The starting design is a nanobody (VHH) modelled against the bacterial thiol-disulfide oxidoreductase ResA.

Target sequence: MPVEVGMKAPTFALLDAAEGERHSLEEALQRGPVVLAIYKASCQASKTAMPFLERIFRAYPHERLTVWGIAQDSANVTRSFMRRYGVSFPVLLDQDDYAVSRAFDIPATPTIVLIDRDGTVLWQAAGFQKAAMTELSRRVAELLGVEPVDVVAGTDDVPDWVPG

Starting nanobody: QVQLVESGGGLVQAEGSLRLSCLVSGDLFDLGVLGWYRQAPGKQREFVARIVGDSNILYADSVRGRFTISKDNSKKTLYLQMGSLQPEDTAVYYCRLAYYEVYWGQGTQVTVSS

The two are predicted to dock like this:
Amino acid sequence: MPVEVGMKAPTFALLDAAEGERHSLEEALQRGPVVLAIYKASCQASKTAMPFLERIFRAYPHERLTVWGIAQDSANVTRSFMRRYGVSFPVLLDQDDYAVSRAFDIPATPTIVLIDRDGTVLWQAAGFQKAAMTELSRRVAELLGVEPVDVVAGTDDVPDWVPG
Amino acid sequence: QVQLVESGGGLVQAEGSLRLSCLVSGDLFDLGVLGWYRQAPGKQREFVARIVGDSNILYADSVRGRFTISKDNSKKTLYLQMGSLQPEDTAVYYCRLAYYEVYWGQGTQVTVSS
């Protein structure tokens, strides 16, 4: 069954692509909410979405927010993707037979999930939609108690929707 | 090519202050996550602080309230202002830039005498 809003997110720990550092969802949630994007580098919707997640990563305080990519690709492919699409938040490698992707039972890539400090899924979306990025930014701002940033502004030549 | 060069380390009395600098050459200063790590004798390297953009900052619990990370974008320089220094802060301090790969400086020694 796909992980749905209101459920507890599956816990995990994975190594990042940039240097092999271990990242644990349980530990990250002690600091604050987590946004994660489970994606595949060859997916056009994933390519389109990641720059918007980068804008969210840069817009909100990192002290209380964690942003991760969860890649279904090798470390080398993942680092190349990060360079090409300007991704500076950690991207973790789902290399153990896609264990994290399977645990979340994702319907498509990208699947983007907002997880509250207690592990509850507050929001998710599959594929890419500009409206979803706007809603994600608003929800993150609400959790952090700050003014929302319009992460869609200045993207007139990006499609409103790319299927997953 | 990205290079990171630390400076500003030295010997200081307990309760004293130091400011470390890290000059970043190359194109990635504005694109990566900048930070400070340290390694005390016989211990593993540990996180001290990081900054993303101009104001998105995280500190290790052991330094929160005593250390301040900042940067000067025009000089491509990362800073660590260290206050209320204690002997336990004695370490080699390393500058780090993380993006699709991770870059490290050679380190600068900080020694805090009692």

All structures and binding effects described here are computed predictions, not experimental measurements. Residues are numbered sequentially along each chain, without an antibody numbering scheme.

All three binding loops meet the target. In CDR1, the L31 backbone hydrogen-bonds to target R58, and V33 rests on target F57. In CDR2, V52 lies against target F57, R58 and H62, N56 engages the target loop from Y60 to H62, and L58 meets target E63. In CDR3, R96 forms a salt bridge with target E19, Y99 lies along target G86 to S88, Y100 leans on a target helix, and V102 contacts target A18 and E19.

Each trial mutates the template, meaning the best design so far.

## Trial 1: V102->I

Binder V102 sits against target loop residues A18 and E19. What does a slightly larger hydrophobic side chain do here?

Result: Predicted binding is weaker, and V102 stays. The variant has no reliable pose, but the extra methylene may crowd the target loop.

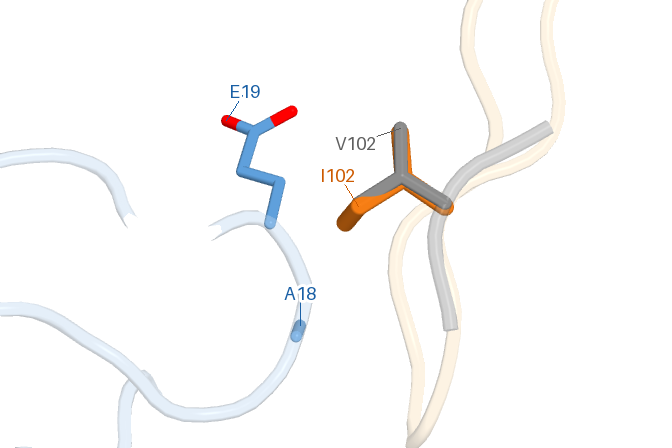
V102->I beside target A18 and E19, with the old side chain gray, the new one orange and target residues blue. These views use one predicted model apiece and draw its polar contacts as dashes; the text goes by what most predictions agree on, which may be fewer bonds.

## Trial 2: G32->E

Binder G32, in CDR1, only grazes target R58. How does a glutamate fare near this arginine?

Result: The calculation strongly disfavors it, so G32 is kept. No dependable pose emerges to support a salt bridge. The loop may need glycine's small size or backbone freedom.

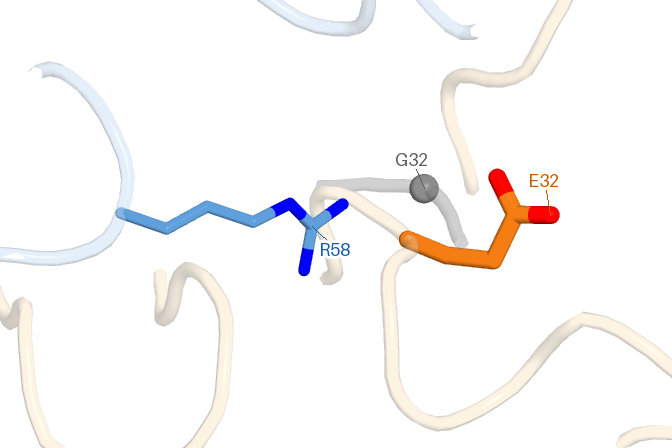
G32->E laid onto the template's pose, near target R58.

## Trial 3: E101->D

Binder E101, in CDR3, makes only slight contact with target A18 and R79. What happens when the acid is shortened?

Result: The mutation is expected to reduce affinity greatly and is dropped. The binder cannot be placed with confidence, and glutamate's sparse contacts do not explain so large a loss.

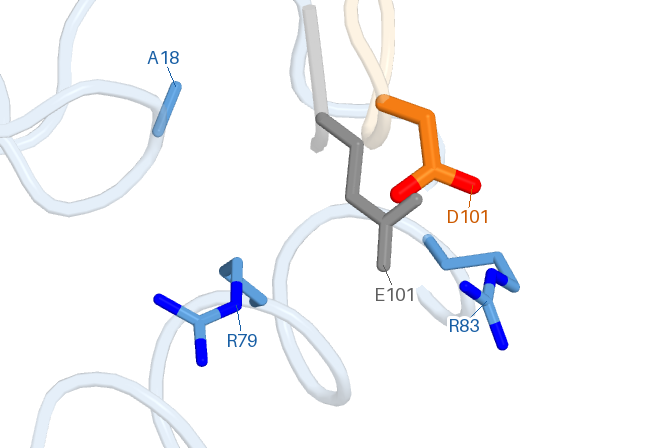
E101->D with target A18, R79 and R83.

## Trial 4: Y100->Q

Binder Y100 lies on target helix residues R79, M82 and R83. How does glutamine compare with the aromatic ring?

Result: Predicted binding is much weaker, with no trustworthy pose, and Y100 remains. A broad ring probably covers methionine and the arginine stems better than a narrow amide can.

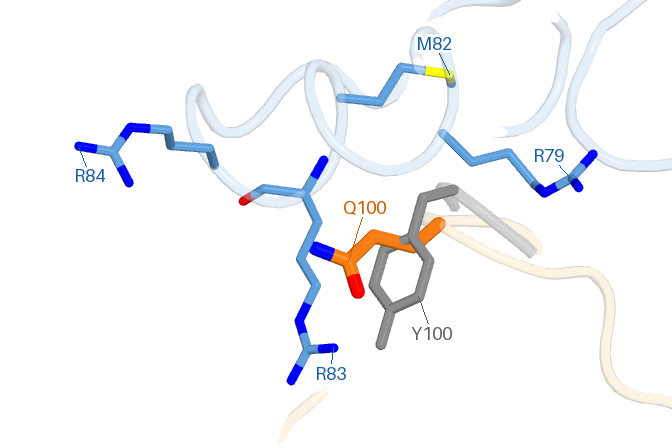
Y100->Q overlaid on the template's pose, with target R79, M82, R83 and R84.

## Trial 5: G32->Q

Binder G32 just brushes target R58. What is the effect of an uncharged glutamine here?

Result: It is expected to hurt badly, so the template keeps glycine. The binding arrangement is again unresolved. Since glutamate also loses, added bulk or lost flexibility is a likelier cause than charge.

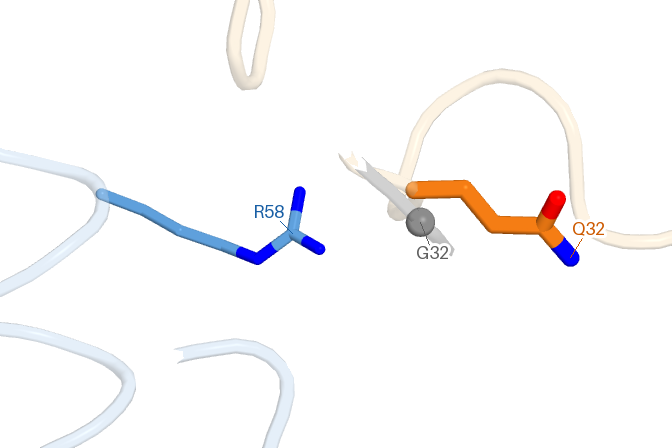
G32->Q placed on the template's pose, beside target R58.

## Trial 6: Y99->D

Binder Y99 covers the target loop of G86, V87 and S88. What follows from putting aspartate there?

Result: This is predicted to weaken binding sharply and is not retained. There is no convincing pose, but a short acid would presumably cover less of the loop and be costly to shield from water.

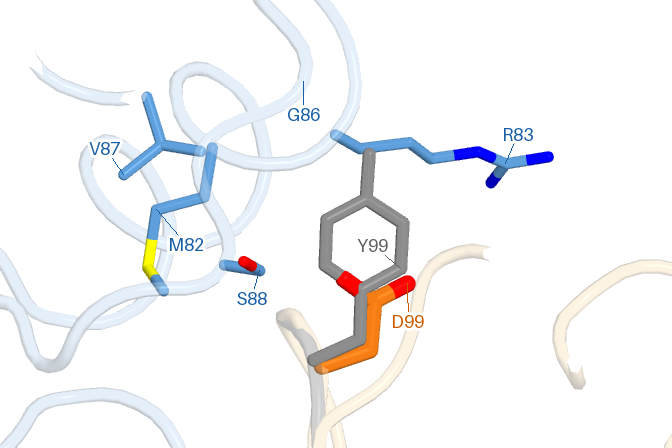
Y99->D laid onto the template's pose, with target M82, R83 and G86 to S88.

## Trial 7: V52->R

Binder V52 nestles against target F57, R58 and H62. How does this site respond to a long, positive side chain?

Result: Arginine is heavily disfavored by the calculation, leaving the template unchanged. No firm pose is found. Crowding and repulsion from target R58 are both plausible causes.

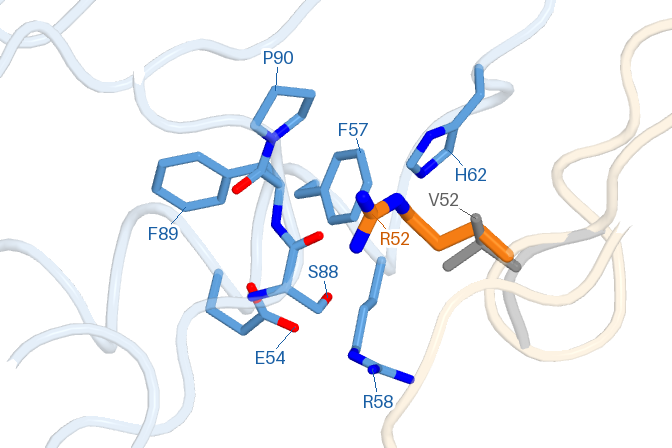
V52->R overlaid on the template's pose, among target residues including E54, F57, R58 and H62.

## Trial 8: Y99->V

Binder Y99 rests along target G86, V87 and S88. What does a compact, nonpolar valine do in its place?

Result: Predicted binding is far weaker, the pose is uncertain, and Y99 stays. Together with the aspartate trial, this suggests that the site needs tyrosine's reach and flat surface.

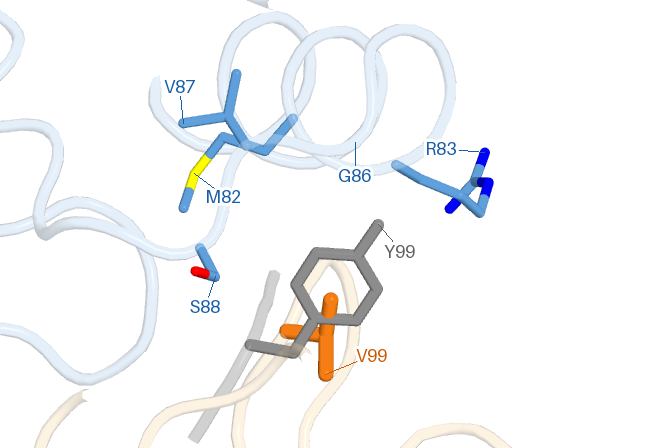
Y99->V with target M82, R83 and G86 to S88.

## Trial 9: I57->H

Binder I57, in CDR2, has only marginal contact with target E63. How does the more polar histidine fare?

Result: The mutation is predicted to strengthen binding, and H57 enters the template. It too scarcely reaches target E63, so the contacts do not explain the gain. An indirect effect on CDR2 is possible.

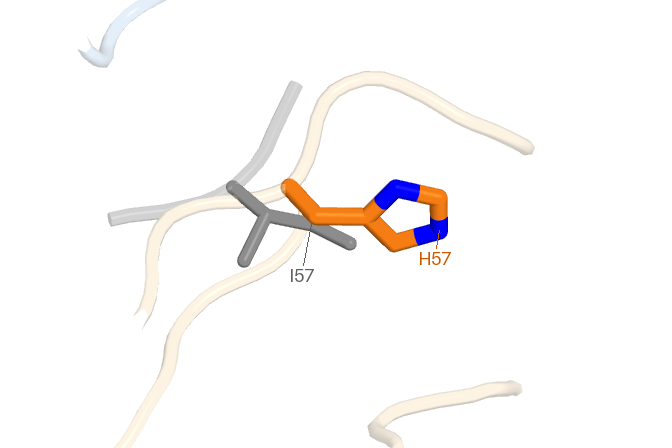
I57->H, with no target residue close enough to be drawn.

## Trial 10: V33->D

Binder V33 presses against F57 on a target helix. What happens with an aspartate of similar size?

Result: Aspartate is expected to reduce affinity severely, and V33 is retained. No reliable complex emerges, probably because a charge against a phenyl ring loses water without gaining a polar partner.

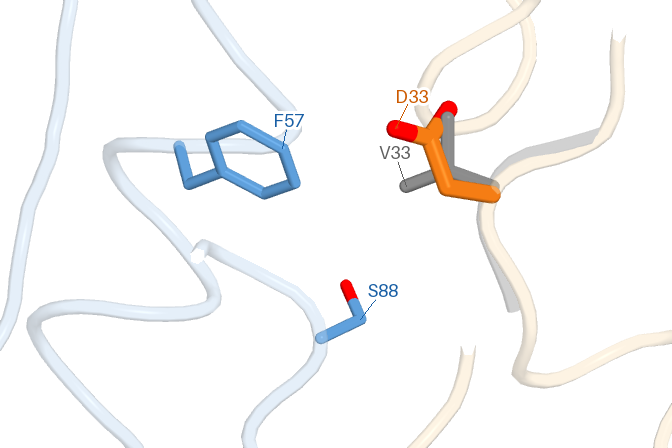
V33->D placed on the template's pose, with target F57 and S88.

## Trial 11: R50->L

Binder R50, in CDR2, lightly touches target H62. What comes of exchanging it for leucine?

Result: The calculation strongly disfavors the exchange, so R50 stays. The variant has no settled pose, and the light contact alone does not account for the loss. Arginine's length or hydrogen-bonding ability may matter.

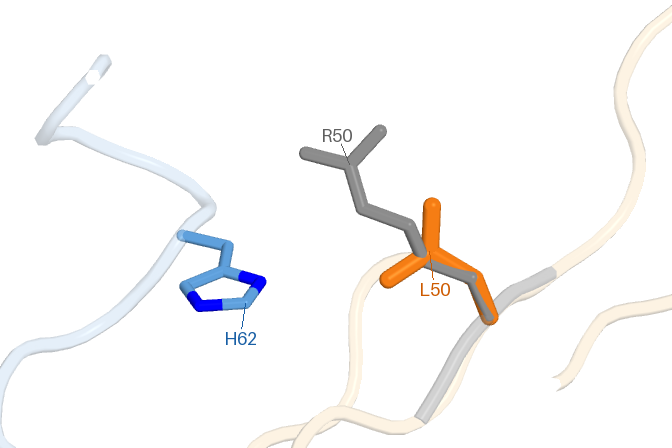
R50->L laid onto the template's pose, near target H62.

## Trial 12: Y100->F

In the current template, binder Y100 lies against target R79 and R83. What does removing just its hydroxyl do?

Result: Predicted binding is much weaker, with no dependable pose, and tyrosine is kept. A ring alone is evidently not enough. The hydroxyl may suit the polar surroundings of the arginines, although no specific hydrogen bond is identified.

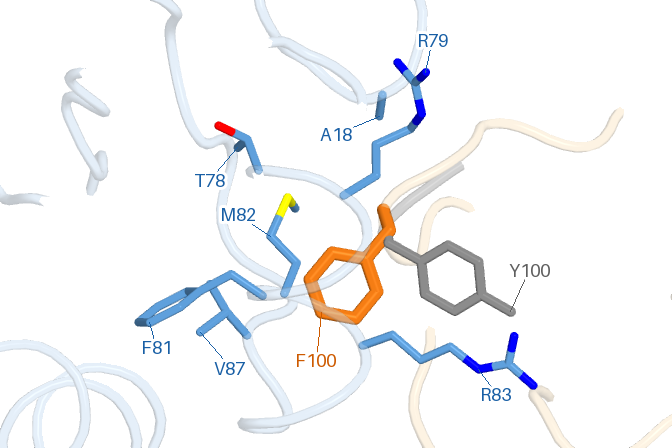
Y100->F overlaid on the template's pose, with target residues including R79, M82 and R83.

## Trial 13: L58->H

Binder L58 rests against target E63. How does histidine compare beside this acid?

Result: It is expected to enhance affinity, and H58 joins H57 in the template. The contact with target E63 persists, with no new hydrogen bond evident. A polar ring is probably a better neighbor for glutamate than leucine is.

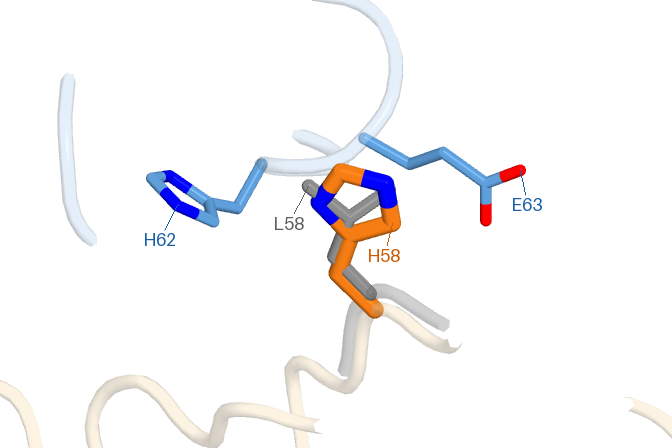
L58->H with target H62 and E63.

## Trial 14: V52->I

Binder V52 contacts target F57, R58 and H62. What is the effect of enlarging it by one methylene?

Result: Isoleucine is favored by the calculation and is carried forward with both histidines. It touches the same target residues, while binder H58 now also contacts target H62. Unlike arginine, it may fill the space more snugly without adding charge.

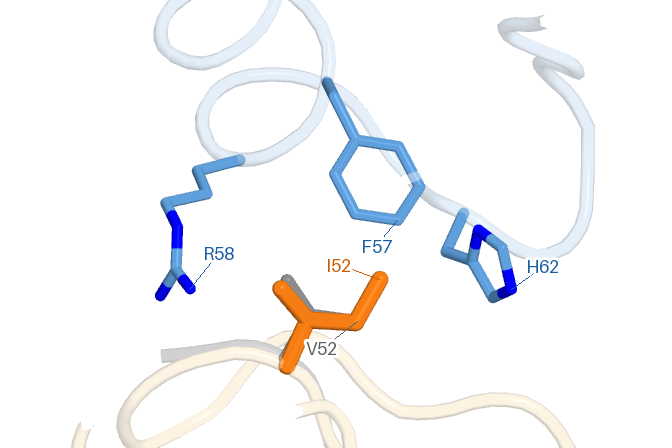
V52->I against target F57, R58 and H62.

## Trial 15: Y100->R

Binder Y100 now sits on target R79, M82 and R83. How does arginine fare on this helix?

Result: It is predicted to weaken binding greatly, and Y100 remains. No credible pose is obtained. Repulsion from the target arginines may contribute, though the losses with glutamine and phenylalanine suggest a need for both ring and hydroxyl.

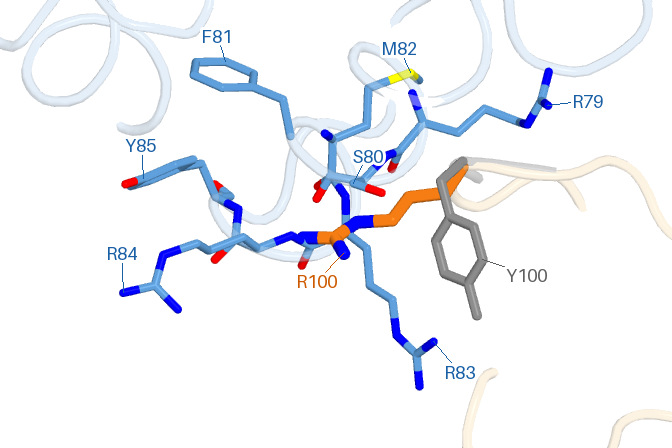
Y100->R placed on the template's pose, along target R79 to Y85.

## Trial 16: N56->G

Binder N56 hydrogen-bonds to the backbone of target R58, Y60 and H62, and also lies against H62. What happens with a flexible glycine here?

Result: The mutation is expected to hurt substantially and is set aside. The binder's placement becomes uncertain, probably because the amide that fastens CDR2 to the target backbone is gone.

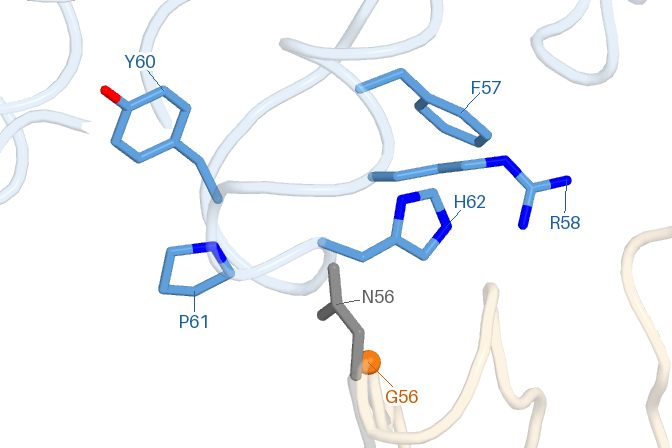
N56->G laid onto the template's pose, with target F57, R58 and Y60 to H62.

## Trial 17: N56->H

Binder N56 touches target H62 and bonds to the target backbone at R58, Y60 and H62. How does histidine, which can also form hydrogen bonds, compare?

Result: Predicted binding is far weaker, no secure pose appears, and N56 stays. With glycine also losing, the site seems to depend on the size and geometry of asparagine's amide.

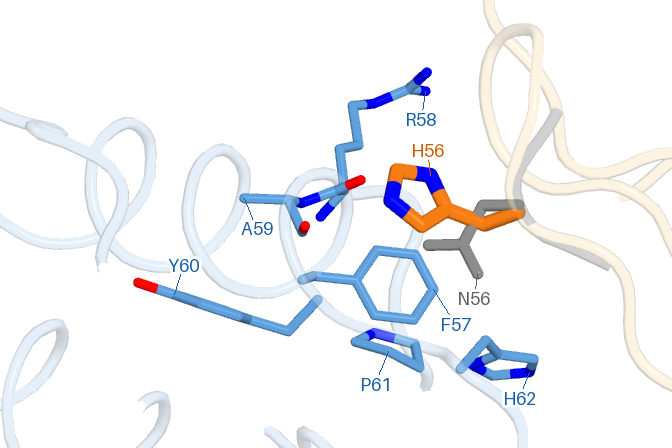
N56->H overlaid on the template's pose, with target F57 to H62.

## The final design

The best design is I57->H + L58->H + V52->I, and its predicted binding is much stronger than that of the start.

Final nanobody: QVQLVESGGGLVQAEGSLRLSCLVSGDLFDLGVLGWYRQAPGKQREFVARIIGDSNHHYADSVRGRFTISKDNSKKTLYLQMGSLQPEDTAVYYCRLAYYEVYWGQGTQVTVSS

All three mutations lie in CDR2, and the interface is modelled with confidence. Some unchanged binder residues also gain contacts: R50 hydrogen-bonds to target H62, R96 adds a salt bridge to target E21, and Y99 hydrogen-bonds to the backbone of target R83. These gains cannot be assigned to any single mutation.

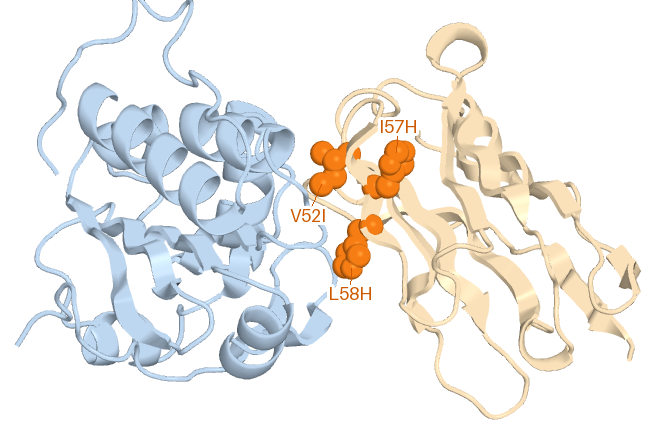
The final complex, with the target pale blue, the binder pale orange and its changed side chains I52, H57 and H58 as orange spheres.

## What this target wants from a binder

Around target F57, R58 and H62, the predictions favor branched hydrophobic side chains: valine at binder position 33 and isoleucine at 52. Along the target loop from Y60 to E63, they favor polar partners, with binder N56 bonding to the backbone, R50 reaching target H62, and H58 lying against target H62 and E63. Histidine is also preferred at binder position 57, despite little direct contact.

In CDR3, the predictions favor tyrosine at both 99 and 100, covering the target's G86 to S88 loop and its helix at R79, M82 and R83. Valine is preferred to isoleucine at binder position 102. Binder R96 pairs with target E19 and E21 in the model, though no trial tests it.

The predictions argue against placing charges next to target F57, adding a side chain at binder G32, or replacing binder R50, N56, Y99 or Y100. Even conservative mutations deserve caution, since Y100->F and E101->D are both expected to reduce affinity greatly.